# Reading the interface of a minibinder for a Bacteroidota protein

The target is a secretion system C-terminal sorting domain-containing protein from unclassified Bacteroidota, possibly just one domain of it: MFFVLFARSRLSYPNPSSGQVTVRYALPEAAHVEMALFDMLGRRMQELASESQSARSHRLTFDTEGLSSGMYFIHMRADDFTATQAVTIVK

The starting design is a 94-residue helical minibinder: SREEAREWLELRMFEEFVAVYEIVAEDEELADKIVAAYSRALRRARRRFRRGEAGAEELFREFERRWRRMRRILRRAKERGEDLEEAYREFLRQ

Structure prediction before any mutation:
């Protein structure tokens, strides 16, 4: 099953030293979703989702506290299909 | 092969869906409606293909005509700052 994955980084106001990433994805069919954040070295930084999800547009937000500025990758699997979305975190 | 044709159909339909989804992604309600519409179209196309009712190219052209018209209407509304949900409702009335 093909799916859409998109992510956008945003600084928190009035606390600019912390920020959030909003991940949007669209599942045309219900699927088991595995999603995690990775750094440029391929290290798994945190799990974002590991559960069955319904066929709809989805939104997930996570805090970037504890993450250095830089490029990261969100990797998502829905059943047998995968996608990766780069996101730049600025602090 | 028949499997290759099915895979081609689903990939091409997905590409057209993505083009529409990107226009409306920030509007949660409309994005949900677009995903639901795509899910229904995909299930119908799979069924018709499996039953031999139409070939992959024919099924794609039917889907493409409707979804490219939808894309034009929604893109135009977005560029003009118009209500995307009303534009979609008007599309459905046609």
């Amino acid at each position: 099953m093909f799916f859409v994955l998109f992510a956008r980084s945003r600084l928190s106001y009035p606390n600019p030293s912390s920020g959030q990433v909003t991940v949007r994805y669209a599942l045309p069919e219900a699927a088991h979703v595995e999603m995690a954040l990775f750094d440029m070295l391929g290290r798994r930084m945190q799990e974002l989702a590991s559960e069955s999800q319904s066929a709809r547009s989805h939104r997930l937000t996570f805090d970037t506290e504890g993450l250095s500025s830089g490029m990261y990758f969100i990797h998502m699997r829905a059943d047998d299909f995968t996608a990766t979305q780069a996101v730049t975190i600025v602090k | 092969s028949r499997e290759e044709a099915r895979e081609w159909l689903e990939l091409r339909m997905f590409e057209e869906f993505v083009a529409v989804y990107e226009i409306v992604a920030e509007d949660e309600e409309l994005a949900d409606k677009i995903v639901a519409a795509y899910s229904r179209a995909l299930r119908r196309a799979r069924r018709r293909f499996r039953r031999g009712e139409a070939g992959a190219e024919e099924l794609f052209r039917e889907f493409e005509r409707r979804w490219r018209r939808m894309r034009r209407i929604l893109r135009r509304a977005k560029e003009r700052g118009e209500d995307l949900e009303e534009a979609y409702r008007e599309f459905l009335r046609q």

The binder's first helix lies against the target's Phe2, Phe3, Val4 and Ala26. Its second helix meets the target's strand residues Arg56, Ser57 and Arg59 and loop residues Pro28 and Glu29.

All structures and binding changes here are computed predictions, not measurements. Each round makes replacements in the template, the best binder so far.

## The aromatic patch and the second helix

Round 1 combines Phe14Trp, Tyr21Glu and Asp32Asn. Phe14 rests against the target's Phe2, Phe3 and Val4. Tyr21 covers its Val4 and Ala26 and hydrogen-bonds to Ser57, while Asp32 pairs with its Arg56 and bonds to the Ser57 backbone. Predicted affinity decreases, and no reliable bound structure emerges. Losing a ring or a charge could hurt, as could enlarging residue 14.

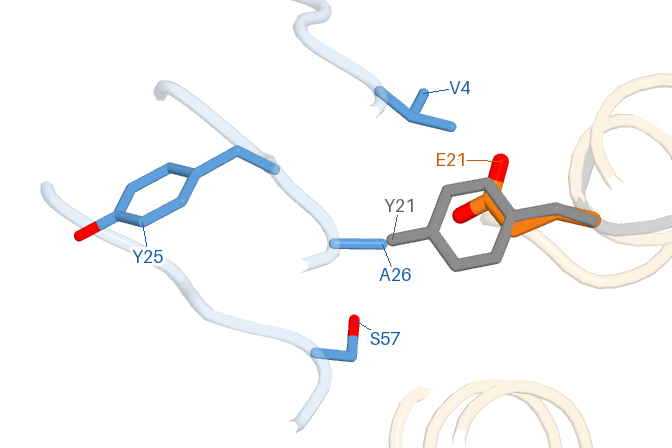
Tyr21Glu overlaid on the template's pose, with the old side chain gray, the new one orange, and target residues Val4, Tyr25, Ala26 and Ser57 blue. Dashes in these pictures mark polar contacts in a single prediction; the discussion ignores those that don't recur across predictions.

Round 2 tries Ser39Tyr, where the serine hydrogen-bonds to the backbone of the target's Pro28. The variant scores below the template, with its placement uncertain. Tyrosine probably holds its hydroxyl too far out to keep that bond.

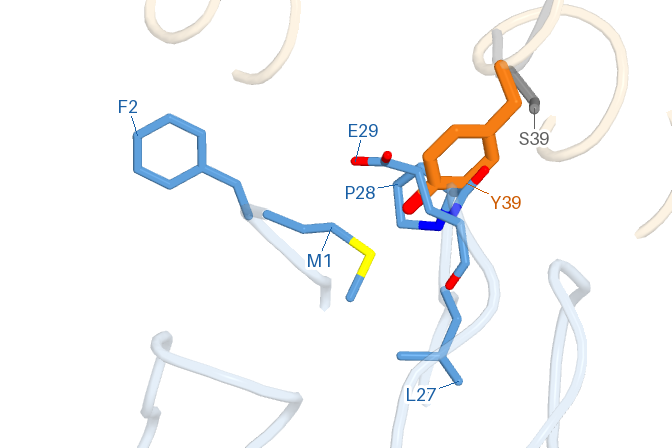
Ser39Tyr on the template's pose, near target Leu27, Pro28 and Glu29.

Round 3 makes Phe14Tyr and Tyr21Ser, at the rings flanking the target's Val4, plus Val35Gln, where valine leans on its Arg56 and Ser57. Predicted binding is reduced, and docking is unresolved. All three add polarity or remove nonpolar surface, which may weaken packing.

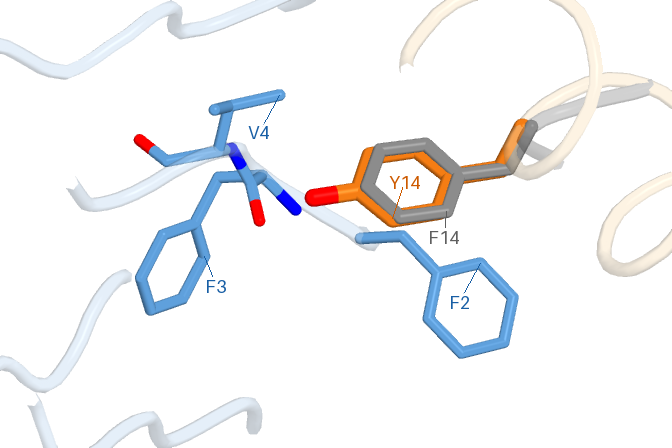
Phe14Tyr on the template's pose, with target Phe2, Phe3 and Val4.

In round 4, Ala31Gln replaces a residue that only grazes the target's Ser57. This is expected to reduce affinity, and the model cannot settle on a complex. There may be too little room for glutamine.

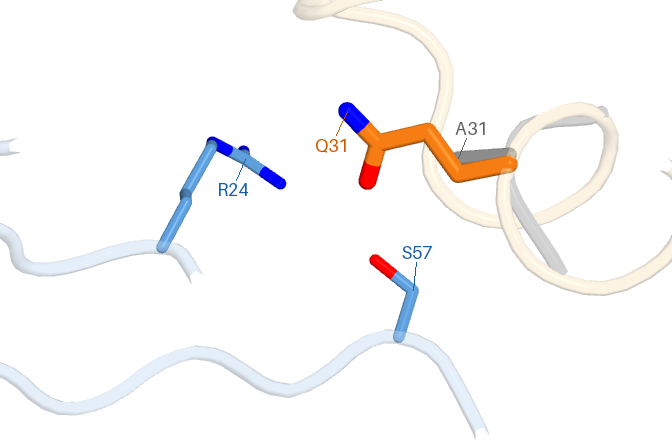
Ala31Gln on the template's pose, with target Arg24 and Ser57.

Round 5 brings Tyr21Thr, Glu28Gln and Val35Ile. Glu28 forms a salt bridge with the target's Arg59, and Tyr21 and Val35 both meet its Ser57. The trio scores below the template, without a trustworthy binding mode. The lost ring, lost charge and added bulk are all possible causes.

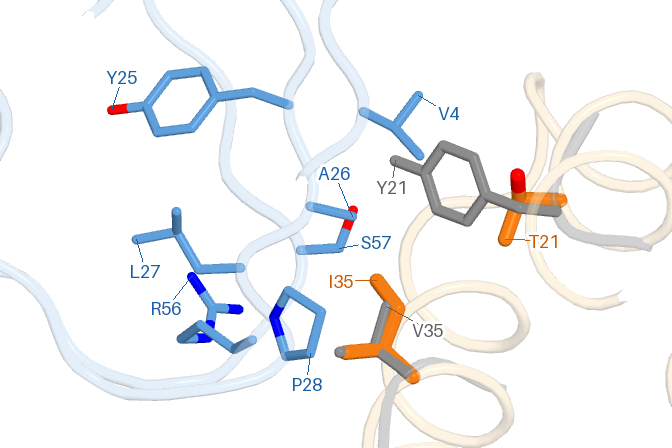
Val35Ile and Tyr21Thr on the template's pose, with target Val4, Ala26, Arg56 and Ser57.

## Along the first helix

Round 6 tests Leu11Phe, at a leucine touching the target's Phe2. Predicted binding is essentially unchanged. Phenylalanine keeps the same partner, so a ring seems to add nothing, and the starting design remains the template.

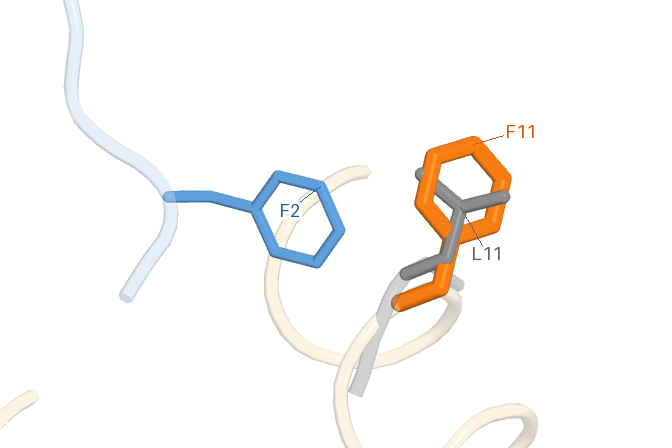
Leu11Phe beside target Phe2.

Round 7 makes Ala25Val, where the alanine's backbone hydrogen-bonds to the target's Arg24. Predicted affinity increases, and Val25 enters the template. Valine nestles against the target's Phe6 and Arg24, and binder Glu26 gains a salt bridge with target Arg8. The branched side chain probably fills space that alanine leaves open.

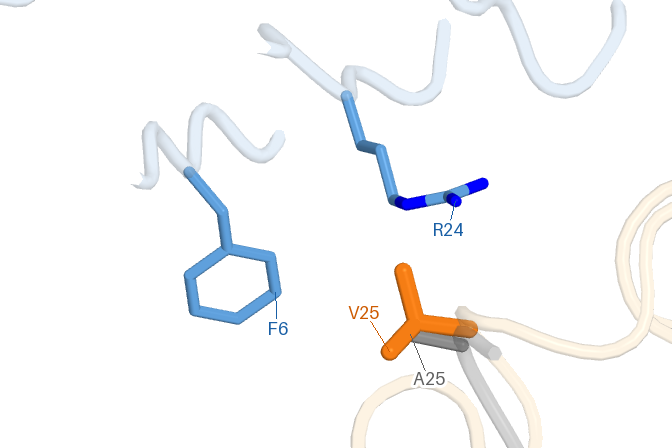
Ala25Val with target Phe6 and Arg24.

Round 8 revisits the contact with the target's Phe2 through Leu11Ala. The variant scores above the template and takes its place. Alanine still reaches Phe2, while binder Phe17 gains contact with target Ala26, Val18 with target Val4, and Tyr21 bonds to the target's Tyr25 backbone. Val25 loses touch with target Phe6. A small residue may let the helix reseat in a way that neither leucine nor phenylalanine allows.

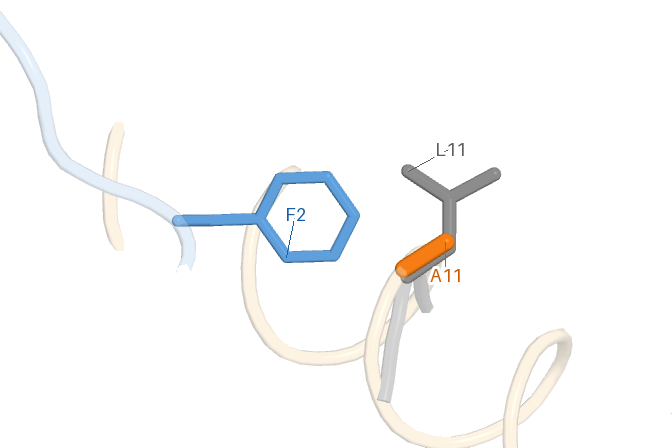
Leu11Ala beside target Phe2.

## Facing the target's arginines

Round 9 pairs Glu22Asp with Asp32Phe. Glu22 lies against the target's Phe6, and Asp32 engages its Arg56 and the Ser57 backbone. Predicted affinity decreases sharply, leaving no dependable complex. Phenylalanine can make neither of Asp32's polar bonds, though shortening residue 22 may also contribute.

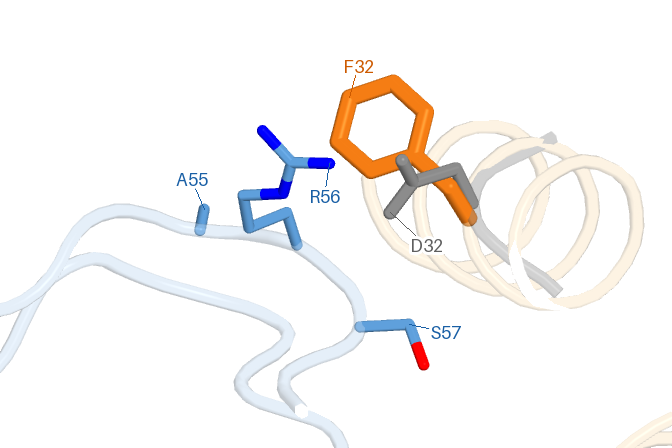
Asp32Phe on the template's pose, with target Ala55, Arg56 and Ser57.

Round 10 applies Asp32Tyr and Ser39Phe, at the residues bonded to the backbone of target Ser57 and Pro28, respectively. The pair scores far below the template, and its position on the target is uncertain. Both swap a short polar group for a ring, plausibly breaking those bonds and crowding the interface.

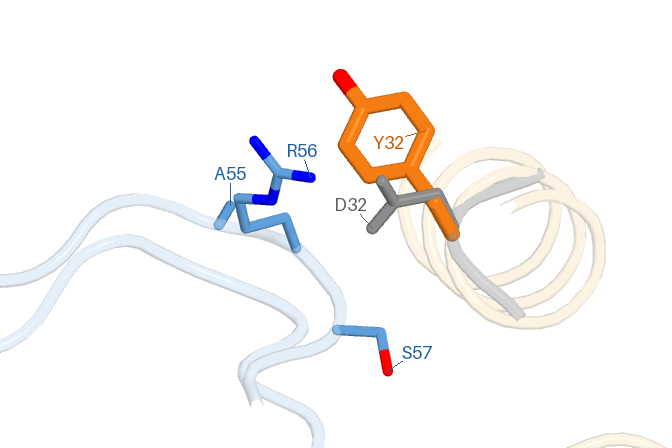
Asp32Tyr on the template's pose, with target Ala55, Arg56 and Ser57.

Round 11 combines Tyr21Trp and Glu28Asp. Tyr21 now touches the target's Val4, Phe6, Tyr25, Ala26 and Ser57, while Glu28 bridges its Arg24 and Arg59. Predicted binding is improved, and both replacements are kept. Tryptophan extends to the target's Leu5 and Arg24, retaining the Ser57 hydrogen bond but not the one to Tyr25. Aspartate preserves both salt bridges, and Val25's backbone bonds to target Arg24. Broader packing or a shorter, less mobile acid could be responsible.

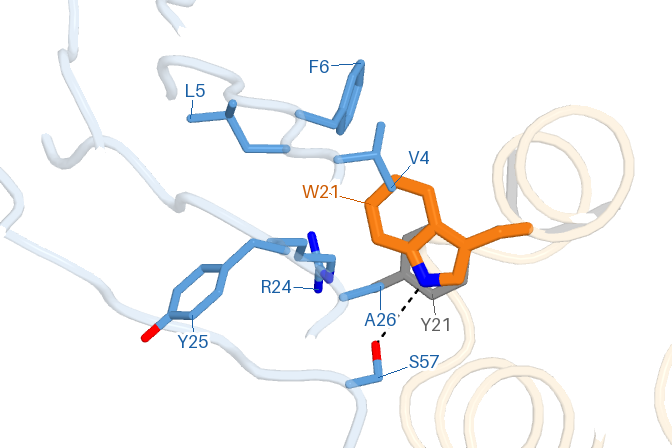
Tyr21Trp among target Val4, Leu5, Phe6, Arg24, Tyr25, Ala26 and Ser57.

## The rim and the surrounding scaffold

Round 12 makes Ala87Val in the fourth helix, which here has no lasting contact with the target. Predicted affinity holds about level. Valine makes no steady contact either, and the template stays.

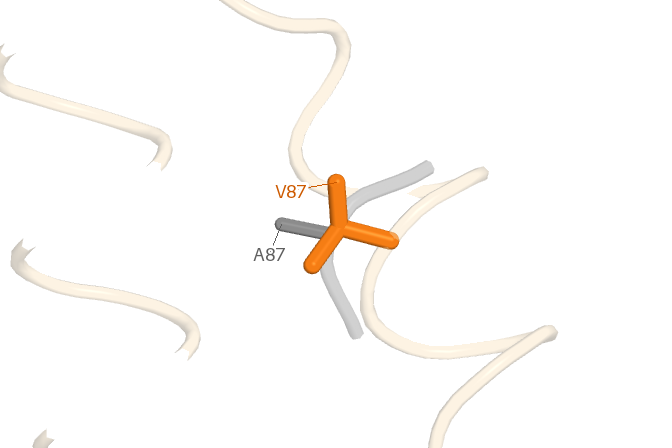
Ala87Val, with no target residue close enough to draw.

Round 13 groups Glu10Ala, Val25Phe and Val35Ile. Glu10 brushes the target's Phe2, Val25 meets its Phe6 and Arg24, and Val35 sits against its Ala26, Arg56 and Ser57. The set is expected to reduce affinity greatly, and no convincing bound structure results. Enlarging either valine may overfill its site, but neither change is tested alone.

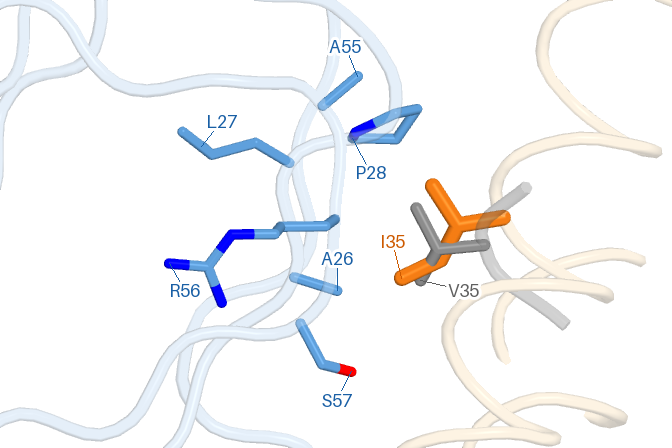
Val35Ile near target Ala26, Pro28, Arg56 and Ser57.

Round 14 tries Glu10Arg, at the fringe of the target's Phe2, with Tyr38Asp, at a ring resting on its Pro28. Predicted binding is much reduced, with docking left in doubt. Aspartate cannot cover proline as a ring does, though the charge reversal at 10 may matter too.

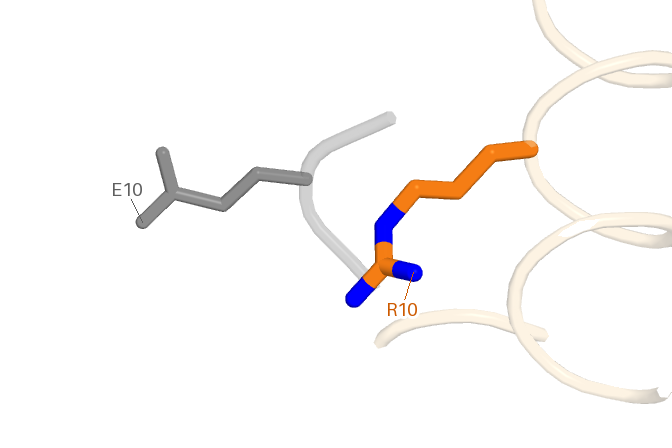
Glu10Arg on the template's pose, with no target residue close enough to draw.

In round 15, Glu15Gln neutralizes a side chain with no persistent target partner. The variant scores about the same as the template and is not kept. Glutamine also finds no partner, so this charge appears dispensable.

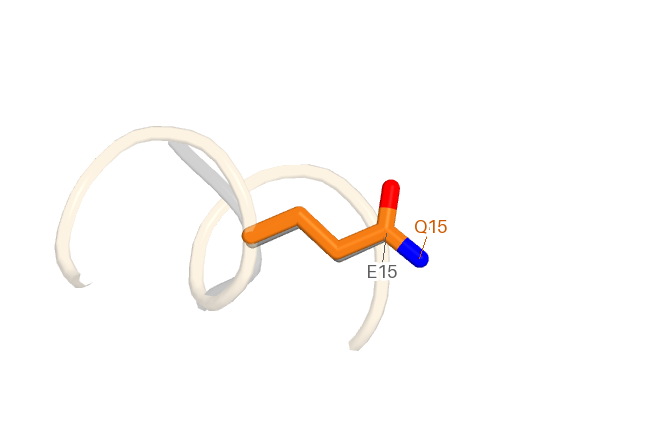
Glu15Gln, with no target residue close enough to draw.

## Around the target's Ala26 and Glu29

Round 16 joins Phe17Leu and Arg46Phe. Phe17 contacts the target's Ala26, and Arg46 forms a salt bridge with its Glu29. Predicted affinity decreases steeply, and the binder has no reliable placement. The lost charge pair, the smaller residue at 17, or both may be to blame.

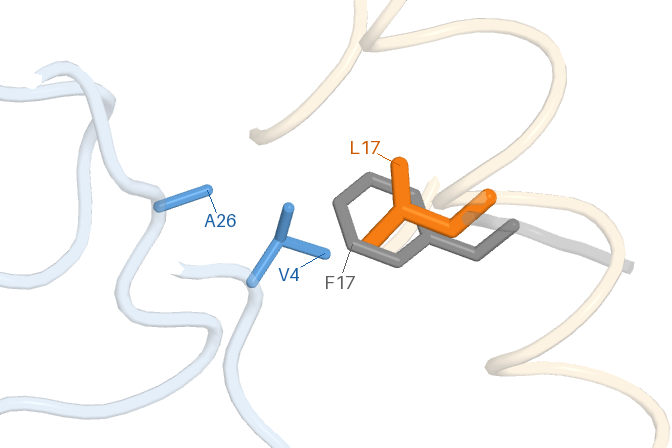
Phe17Leu with target Val4 and Ala26.

Round 17 tests Leu42Met, where leucine just reaches the target's Glu29. The variant scores far below the template. Methionine has no steady target contact, but losing so faint a touch does not explain so large a drop.

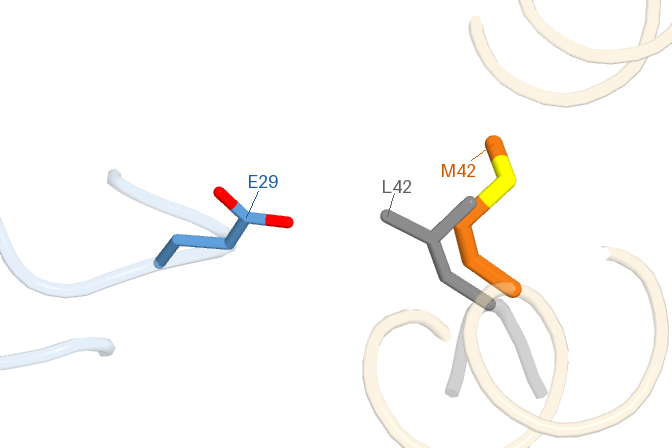
Leu42Met near target Glu29.

Round 18 combines Glu15Gln, Trp21Tyr and Arg51Gly. Trp21 spans the target's Val4 to Phe6 and Arg24 to Ala26 and bonds to its Ser57, while Glu15 and the loop residue Arg51 lack stable partners. The combination is expected to enhance affinity and becomes the template. Tyrosine keeps the Ser57 bond and restores the one to the target's Tyr25 backbone, and binder Glu22 regains contact with target Phe6. Gln15 and Gly51 make no steady contacts. Since Glu15Gln alone was neutral, the restored bond or a more accommodating loop seems likelier to help, but neither is isolated.

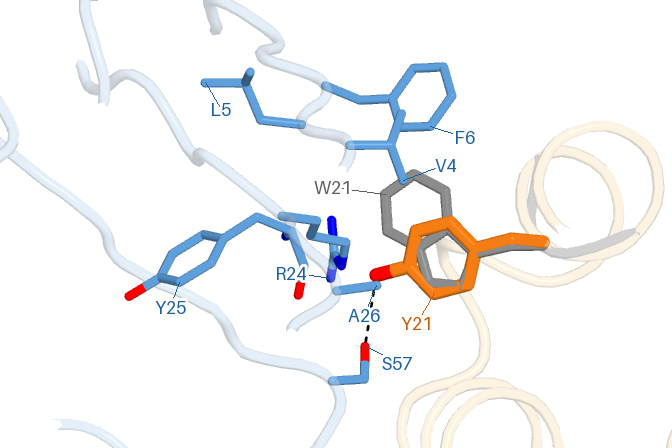
Trp21Tyr among target Val4, Phe6, Arg24, Tyr25, Ala26 and Ser57.

## The whole interface

This design is the best overall, scoring far above the start with a confidently predicted interface. It carries Leu11Ala, Glu15Gln, Ala25Val, Glu28Asp and Arg51Gly.

Its sequence is: SREEAREWLEARMFQEFVAVYEIVVEDDELADKIVAAYSRALRRARRRFRGGEAGAEELFREFERRWRRMRRILRRAKERGEDLEEAYREFLRQ

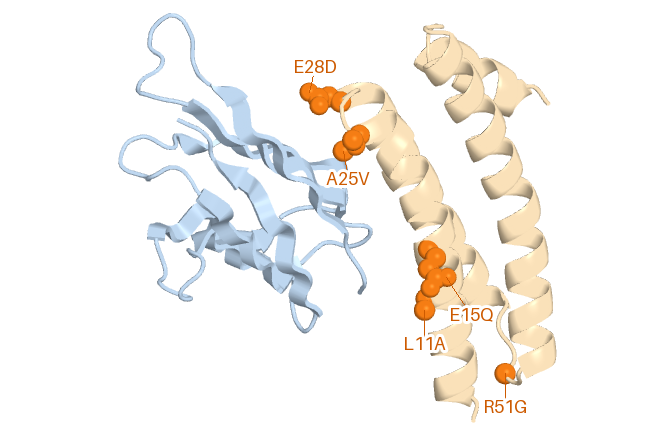
The final complex, with the target pale blue, the binder pale orange, and side chains that differ from the start as orange spheres.

The predictions favor a first helix that covers the target's Phe2, Phe3, Val4, Phe6 and Ala26. That means phenylalanines at binder positions 14 and 17, valine at 18, and a hydrogen-bonding aromatic at 21, tyrosine in the best design. The clearest single gains come from alanine at 11 and valine at 25.

Around that patch, the favored binder complements the target's charges, with Glu26 facing Arg8, Asp28 facing Arg24 and Arg59, Asp32 facing Arg56, and Arg46 facing Glu29. It keeps compact Ala31 and Val35 near target Ser57, and Tyr38 and Ser39 against target Pro28.

Single replacements argue against glutamine at 31, tyrosine at 39 and methionine at 42. Removing the ring at 21 or 38, dropping the charge at 28, 32 or 46, or enlarging 35 also accompanies weaker predicted binding, though only in combination with other changes.